# Fitting a minibinder to the copper site of CopZ

The copper chaperone CopZ from Acholeplasma laidlawii poses an awkward chemical problem. Its pair of cysteines sits where a loop enters a helix lined with alanines and serines, with lysines farther along. Such small side chains offer little nonpolar surface to bury, and any polar group that a binder covers needs a partner to replace water.

The target sequence is: MKHENLSVKGMTCASCVASVEKATAKLDGITNVNVNLTTEKLTFDYDMDKVSIEDVKKAVKAVGYEVLTETETADEHQLRKEQENITYF

The starting binder, 93 residues long, is: SNLEDVKAKAFDALVKVAEDNAKDGILDPKALDKAFKEAKDIAVKILKDNGVDDDNIKLAAKLIDADAEIMKGKTMSKEKLAAIFRATLDNLN

Co-folded model of the target and the binder:
């Protein structure tokens, strides 16, 4: 089992977190799924022989969220989160 | 089962709640709070009327209440609110 920590864009609500956790946990070979709403991090353990990170990315995308492919700074993360919560007129 | 059909029916109704409470596509904090309360009542009624099990009904209500609390004091678009409602219904099994 390997441990993975992914940044997921768009998880701004309790329902959002629950959907991502459920979609990830359904994959065969995944355990210990956790999502932190504040940091927008998805963590899990996975069996490399059963499931890939790409399978997780697909599952997350299917429920309307996106795994970030690049590491972002804490400042960039905070700015993106503020933009996700701001009303547009 | 027809659970996915019921979820789609509930979602259509919740989209209308978001639309009806928006002014120019935007819900201010008061309208948003009202929309969450209406959405909870409407979702529970649709799910019950269509024979959805109590655990799923309780989960929907719990998630709507949790989201209402997280979003308290915020302003958001009707599209964002509809996305939250879709996420709520996607949690039902």
């Amino acid at each position: 089992m390997k441990h993975e920590n992914l940044s997921v864009k768009g998880m701004t609500c309790a329902s959002c977190v629950a959907s991502v956790e459920k979609a990830t946990a359904k994959l065969d070979g995944i355990t210990n799924v956790n999502v932190n709403l504040t940091t927008e991090k998805l963590t899990f353990d996975y069996d490399m022989d059963k499931v890939s990170i790409e399978d997780v990315k697909k599952a997350v995308k299917a429920v309307g969220y996106e795994v970030l492919t690049e590491t972002e700074t804490a400042d960039e993360h905070q700015l993106r989160k503020e933009q996700e919560n701001i009303t547009y007129f | 089962s027809n659970l996915e059909d019921v979820k789609a029916k509930a979602f259509d109704a919740l989209v209308k709640v978001a639309e009806d409470n928006a002014k120019d596509g935007i819900l201010d904090p008061k309208a948003l709070d009202k929309a969450f309360k209406e959405a909870k009542d409407i979702a529970v009624k649709i799910l019950k009327d269509n024979g959805v099990d109590d655990d799923n009904i309780k989960l929907a209500a719990k998630l709507i209440d949790a989201d209402a609390e997280i979003m308290k004091g915020k302003t958001m678009s009707k599209e964002k609110l509809a996305a939250i409602f879709r996420a709520t219904l996607d949690n039902l099994n």

Changes in binding reflect how a structure prediction model rates each variant's interface, so structures and outcomes alike are computed, not measured. Each round mutates the working design, meaning the best binder so far, and is compared with it.

## Round 1: A87V

A87V is predicted to improve binding. In the binder's fourth helix, both alanine and valine rest against target Ser15, but valine's two extra methyl groups may fill the space more fully.

Elsewhere, binder Leu63 gains contact with target Ala18, binder Ile84 leaves target Cys13, and binder Asn91 loses its hydrogen bond to the side chain of target Ser19. Val87 enters the working design.

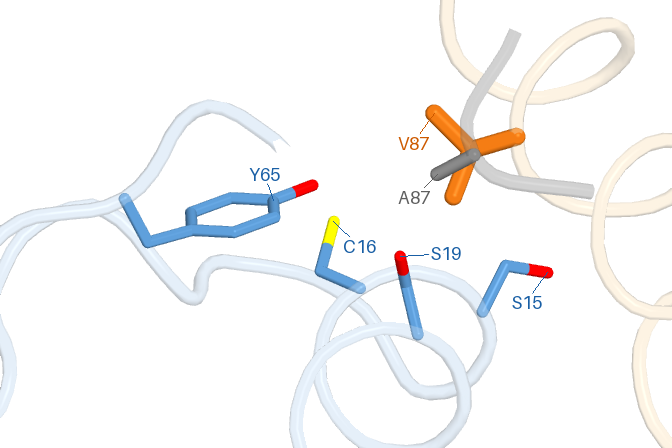
A87V is shown with the old side chain in gray, the new one in orange, and target Ser15, Cys16, Ser19 and Tyr65 in blue. Throughout, dashed lines are the polar contacts of just the one model drawn; some don't hold up in repeat predictions, and the text doesn't count them.

## Round 2: N91M

With N91M, the modelled interaction gets weaker. Binder Asn91, at the end of helix 4, hydrogen-bonds to the backbone of target Ser15 and Ser19. Methionine lies against target Ala18, Ser19 and Lys22 but cannot replace those bonds, which may explain the loss.

Other contacts shift too: binder Ile70 leaves target Cys13 as binder Ile84 returns to it, and the backbone of binder Asp90 releases target Lys22. The working design keeps Asn91.

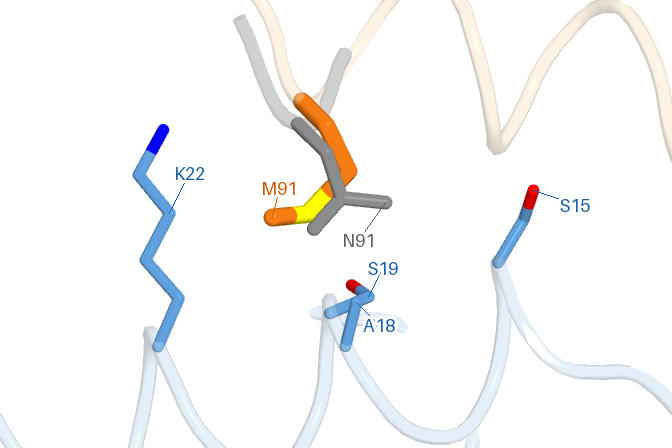
N91M is shown with target Ser15, Ala18, Ser19 and Lys22.

## Round 3: T88I

T88I is predicted to be severely damaging. Binder Thr88, in helix 4, hydrogen-bonds to target Ser15, and with isoleucine the model can no longer place the binder reliably. Isoleucine is larger and has no hydroxyl, so it probably crowds the serine while depriving it of a partner. Thr88 stays.

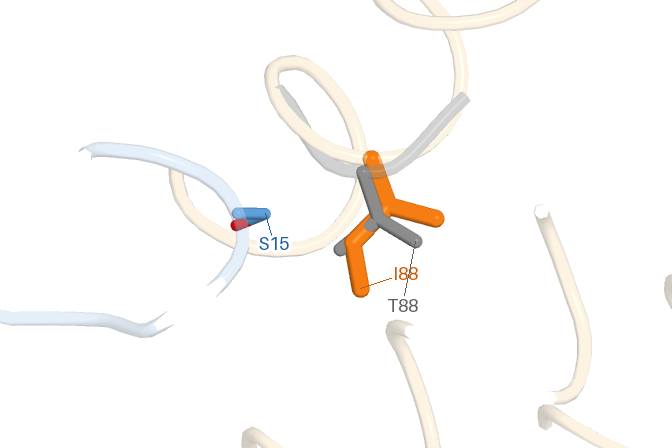
T88I appears beside target Ser15.

## Round 4: L63V

L63V makes the modelled interaction much weaker. Binder Leu63, in helix 3, touches target Ala18, whereas the valine variant has no dependable docking arrangement. Valine has a shorter reach and is less suited to helices, and either property could matter. The mutation is dropped.

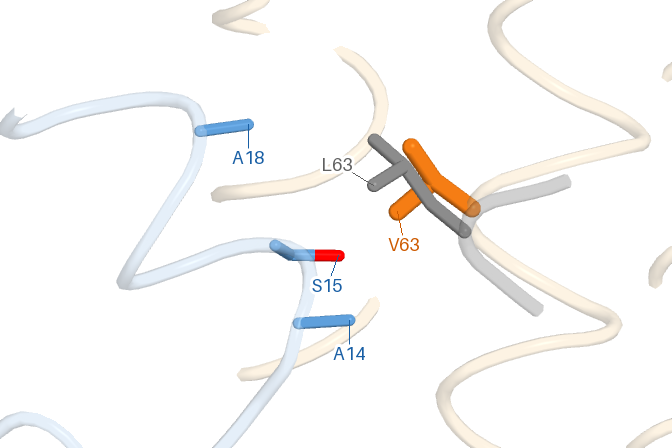
L63V is drawn with target Ala14, Ser15 and Ala18.

## Round 5: S77T

S77T is predicted to be tolerated, leaving binding about the same. Ser77, in a binder loop, touches target Tyr88, while threonine makes no lasting contact. That contact therefore seems to contribute little. With no gain, the working design is unchanged.

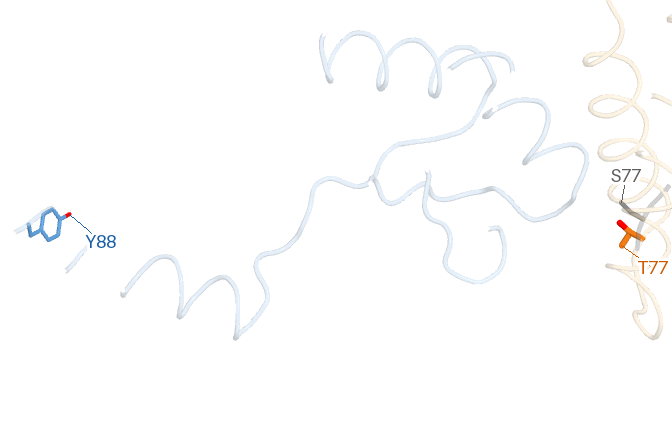
S77T is shown with target Tyr88.

## Round 6: T75S

T75S leaves the modelled interaction essentially unchanged. Neither residue at this binder loop position holds a steady contact with the target, so removing a methyl group while keeping the hydroxyl plausibly costs little. Thr75 is retained.

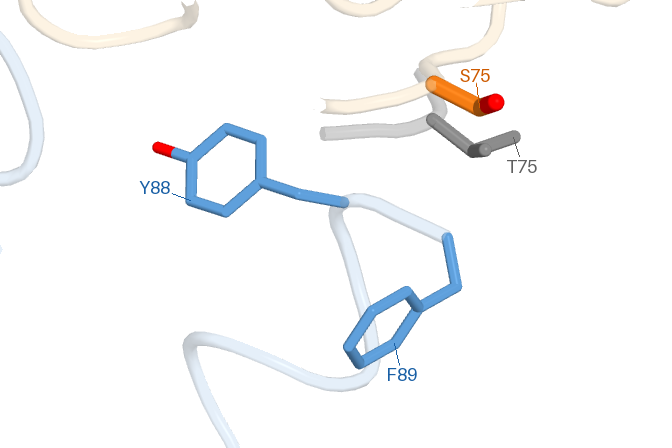
T75S appears with target Tyr88 and Phe89.

## Round 7: K74M

K74M is predicted to impair binding. Neither lysine nor methionine in this binder loop engages the target consistently, so the contacts do not explain the result. The working design keeps Lys74.

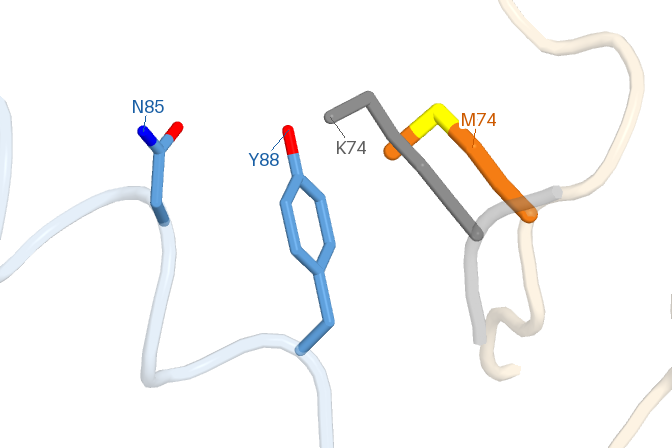
K74M is drawn with target Asn85 and Tyr88.

## Round 8: A66S, K80V, D90N and N91K

Together, A66S, K80V, D90N and N91K are predicted to be highly damaging. Beforehand, binder Ala66 in helix 3 grazes target Ala14. In helix 4, Lys80 touches target Phe89, the Asp90 backbone bonds to target Lys22, and Asn91 bonds to the target's helical backbone.

The variant cannot be positioned with confidence. Removing an acid and adding a lysine near target Lys22 could be electrostatically unfavorable, but no single mutation can be blamed. All are discarded.

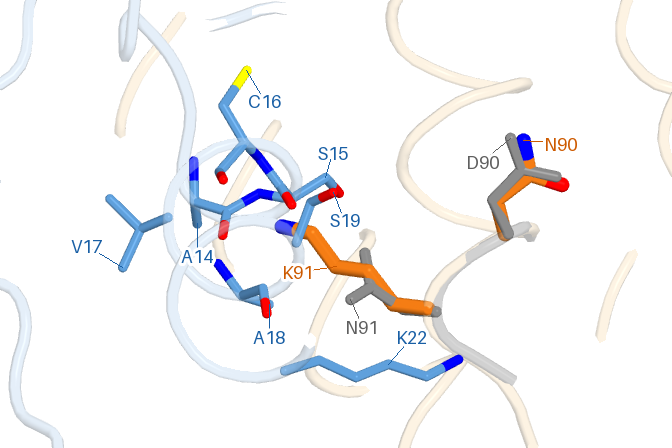
N91K and D90N, with the variant laid onto the earlier design's pose, are shown near target Ser15, Ala18, Ser19 and Lys22.

## Round 9: N91W

The modelled interaction gets far weaker with N91W, and the binder's placement becomes uncertain. Tryptophan's rigid double ring probably cannot reproduce the small amide's bonds to the backbone of target Ser15 and Ser19, and it may be harder to accommodate than flexible methionine. Asn91 remains in the working design.

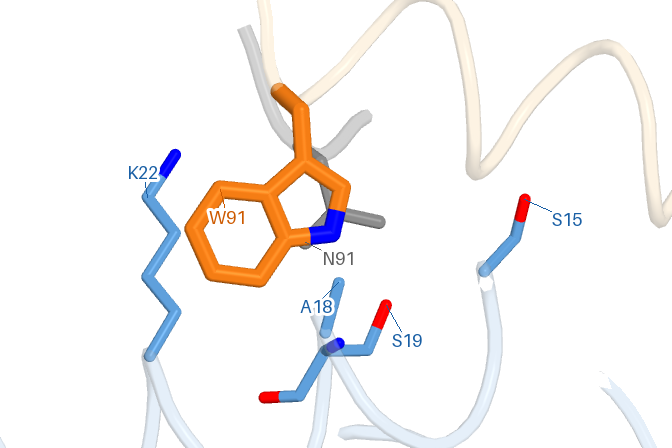
N91W appears with target Ser15, Ala18, Ser19 and Lys22.

## Round 10: K74S, K80Y, V87L and L92V

The combination of K74S, K80Y, V87L and L92V is predicted to impair binding greatly. In the working design, Lys74 has no steady partner, Lys80 meets target Phe89, Val87 meets target Ser15, and Leu92 just brushes target Lys22.

No reliable complex emerges for the variant. Leucine may overfill the space that suits valine at binder position 87, although the accompanying mutations leave that unproven. None is kept.

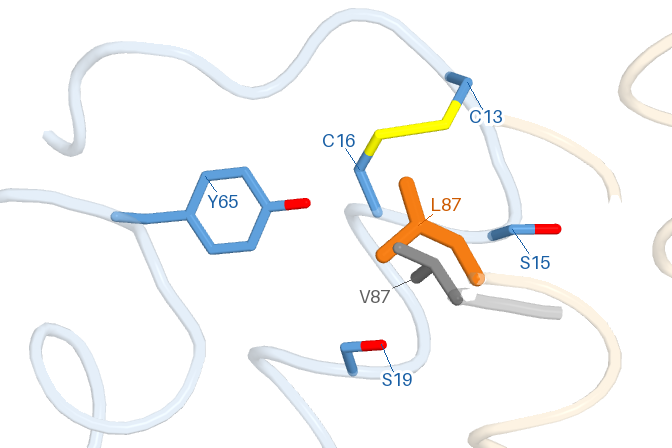
V87L is shown among target Cys13, Ser15, Cys16, Ser19 and Tyr65.

## Round 11: L63E, I70R, K74M and T75V

L63E, I70R, K74M and T75V together weaken the modelled interaction sharply. Before mutation, binder Leu63 contacts target Ala18 and binder Ile70 contacts target Cys13 and Ala14, while the two loop residues have no stable partners.

Afterward, the model finds no convincing placement. Putting charges against this largely nonpolar patch is a plausible cause, though K74M is also unfavorable alone. The working design stands.

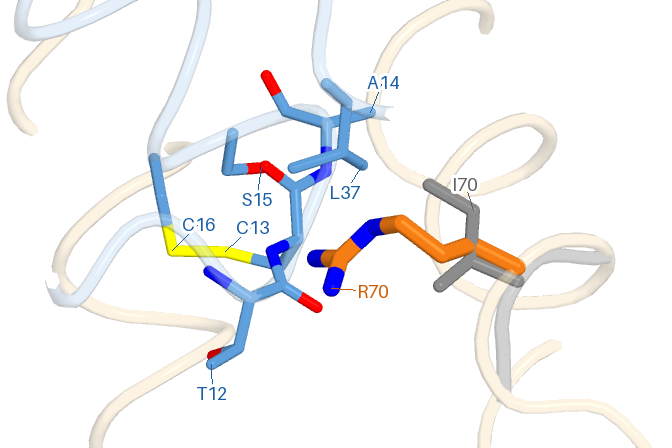
I70R, with the variant overlaid on the earlier design's pose, is shown near target Thr12, Cys13, Ala14 and Leu37.

## Round 12: I70V

I70V is predicted to be advantageous. In binder helix 3, isoleucine lies against target Cys13 and Ala14, whereas valine meets target Leu37. The smaller side chain stays hydrophobic and may let the helix settle more comfortably against the target's loops. The backbone bond from binder Asp90 to target Lys22 is lost, yet Val70 joins Val87 in the working design.

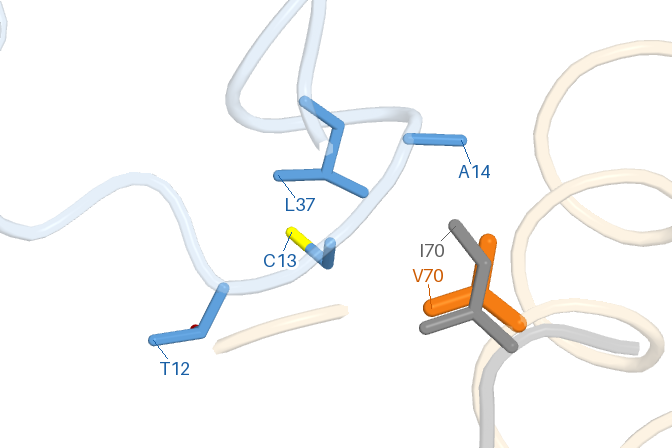
I70V is drawn with target Thr12, Cys13, Ala14 and Leu37.

## Round 13: M71Q, K80D, N91M and N93E

With M71Q, K80D, N91M and N93E, the modelled interaction gets stronger. In binder helix 3, Gln71 trades methionine's contact with target Cys13 for a hydrogen bond to the backbone of target Thr12. Binder Asp80 gives up lysine's bond to that threonine and its contacts with target Tyr88 and Phe89.

Binder Met91 again exchanges bonds to the target backbone for packing along target Ala18, Ser19 and Lys22. At the binder's tip, Glu93 replaces a hydrogen bond to target Lys22 with salt bridges to target Lys22 and Lys26. Binder Leu63 eases away from target Ala18.

N91M alone is unfavorable in round 2, so either its surroundings now suit it or the other mutations outweigh its cost. The salt bridges are an attractive explanation, but this round does not isolate them. All four mutations are carried forward.

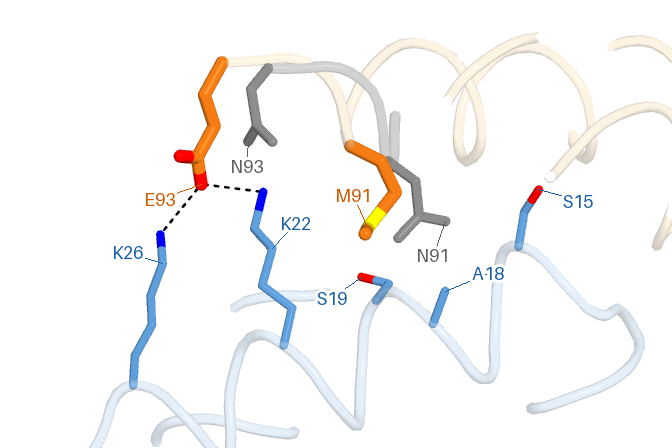
N91M and N93E appear with target Ser15, Ala18, Ser19, Lys22 and Lys26.

## Round 14: L63Y

L63Y is predicted to be very damaging. Binder Leu63 now only skims target Ala14, Ser15 and Ala18, while tyrosine presses against both alanines. Binder Met91 also gains contact with target Ser15 and stops packing against target Lys22.

The larger ring may push the helices out of their preferred alignment, a reminder that added contact need not mean a better fit. The binder keeps Leu63.

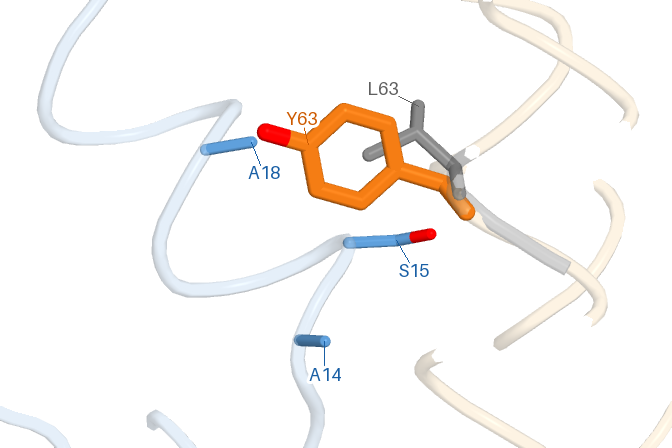
L63Y is shown with target Ala14, Ser15 and Ala18.

## Round 15: T88I

T88I, made in the updated working design, is again predicted to impair binding severely. The hydroxyl that bonds to target Ser15 disappears, and the docking becomes unreliable. The same result in two backgrounds strengthens the case for a small polar side chain here, and binder Thr88 is kept.

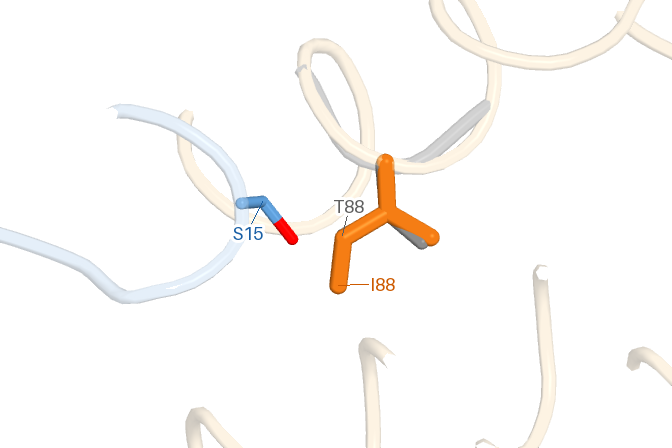
T88I, with the variant laid onto the earlier design's pose, is shown beside target Ser15.

## Round 16: E93Y

E93Y greatly weakens the modelled interaction. Binder Glu93 pairs with target Lys22 and Lys26, whereas neutral tyrosine hardly reaches the first of them. This single mutation supports the inference that the charge pairing matters, and the glutamate stays.

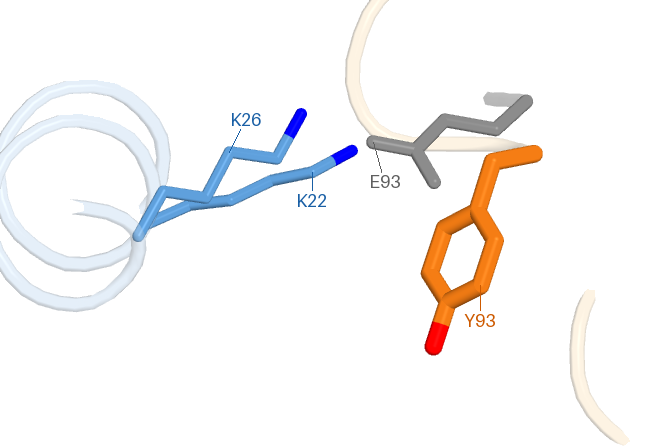
E93Y is drawn with target Lys22 and Lys26.

## What this target wants from a binder

The best design comes from round 13 and carries I70V, M71Q, K80D, A87V, N91M and N93E. It is predicted to bind far better than the starting design, with a confidently modelled interface.

Its sequence is: SNLEDVKAKAFDALVKVAEDNAKDGILDPKALDKAFKEAKDIAVKILKDNGVDDDNIKLAAKLIDADAEVQKGKTMSKEDLAAIFRVTLDMLE

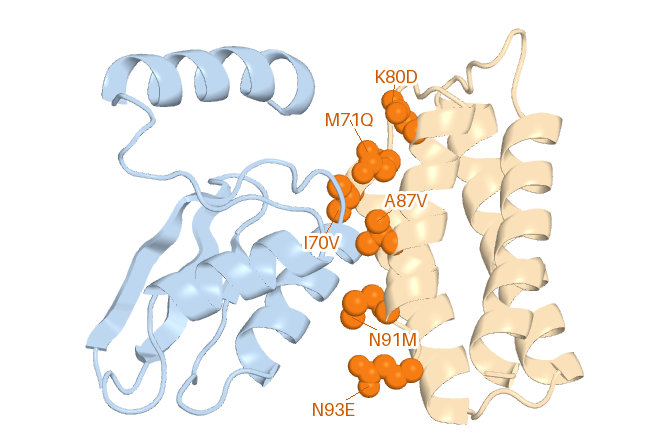
The final complex shows the target in pale blue, the binder in pale orange, and side chains that differ from the start as orange spheres.

The predictions favor a polar center around target Ser15. Binder Asp67, never mutated here, hydrogen-bonds to that serine's side chain and to the backbone of target Ala14 and Ser15, a natural role for an acid at the start of a target helix. Binder Thr88 supplies a hydroxyl to the same serine.

Around this center, they favor modest hydrophobic side chains: binder Val70 against target Leu37, binder Ile84 against target Cys13, and binder Val87 against target Ser15. At one edge, binder Gln71 offers an amide to the backbone of target Thr12. At the other, binder Met91 lies along the target helix and acidic binder Glu93 meets target Lys22 and Lys26. The glutamine and methionine are supported only as part of a combination.

The predictions argue against replacing the binder's Thr88 with isoleucine, swapping its Leu63 for valine, or putting large aromatic rings at positions 63, 91 or 93. They also favor keeping binder Lys74 over methionine, although no steady contact shows why.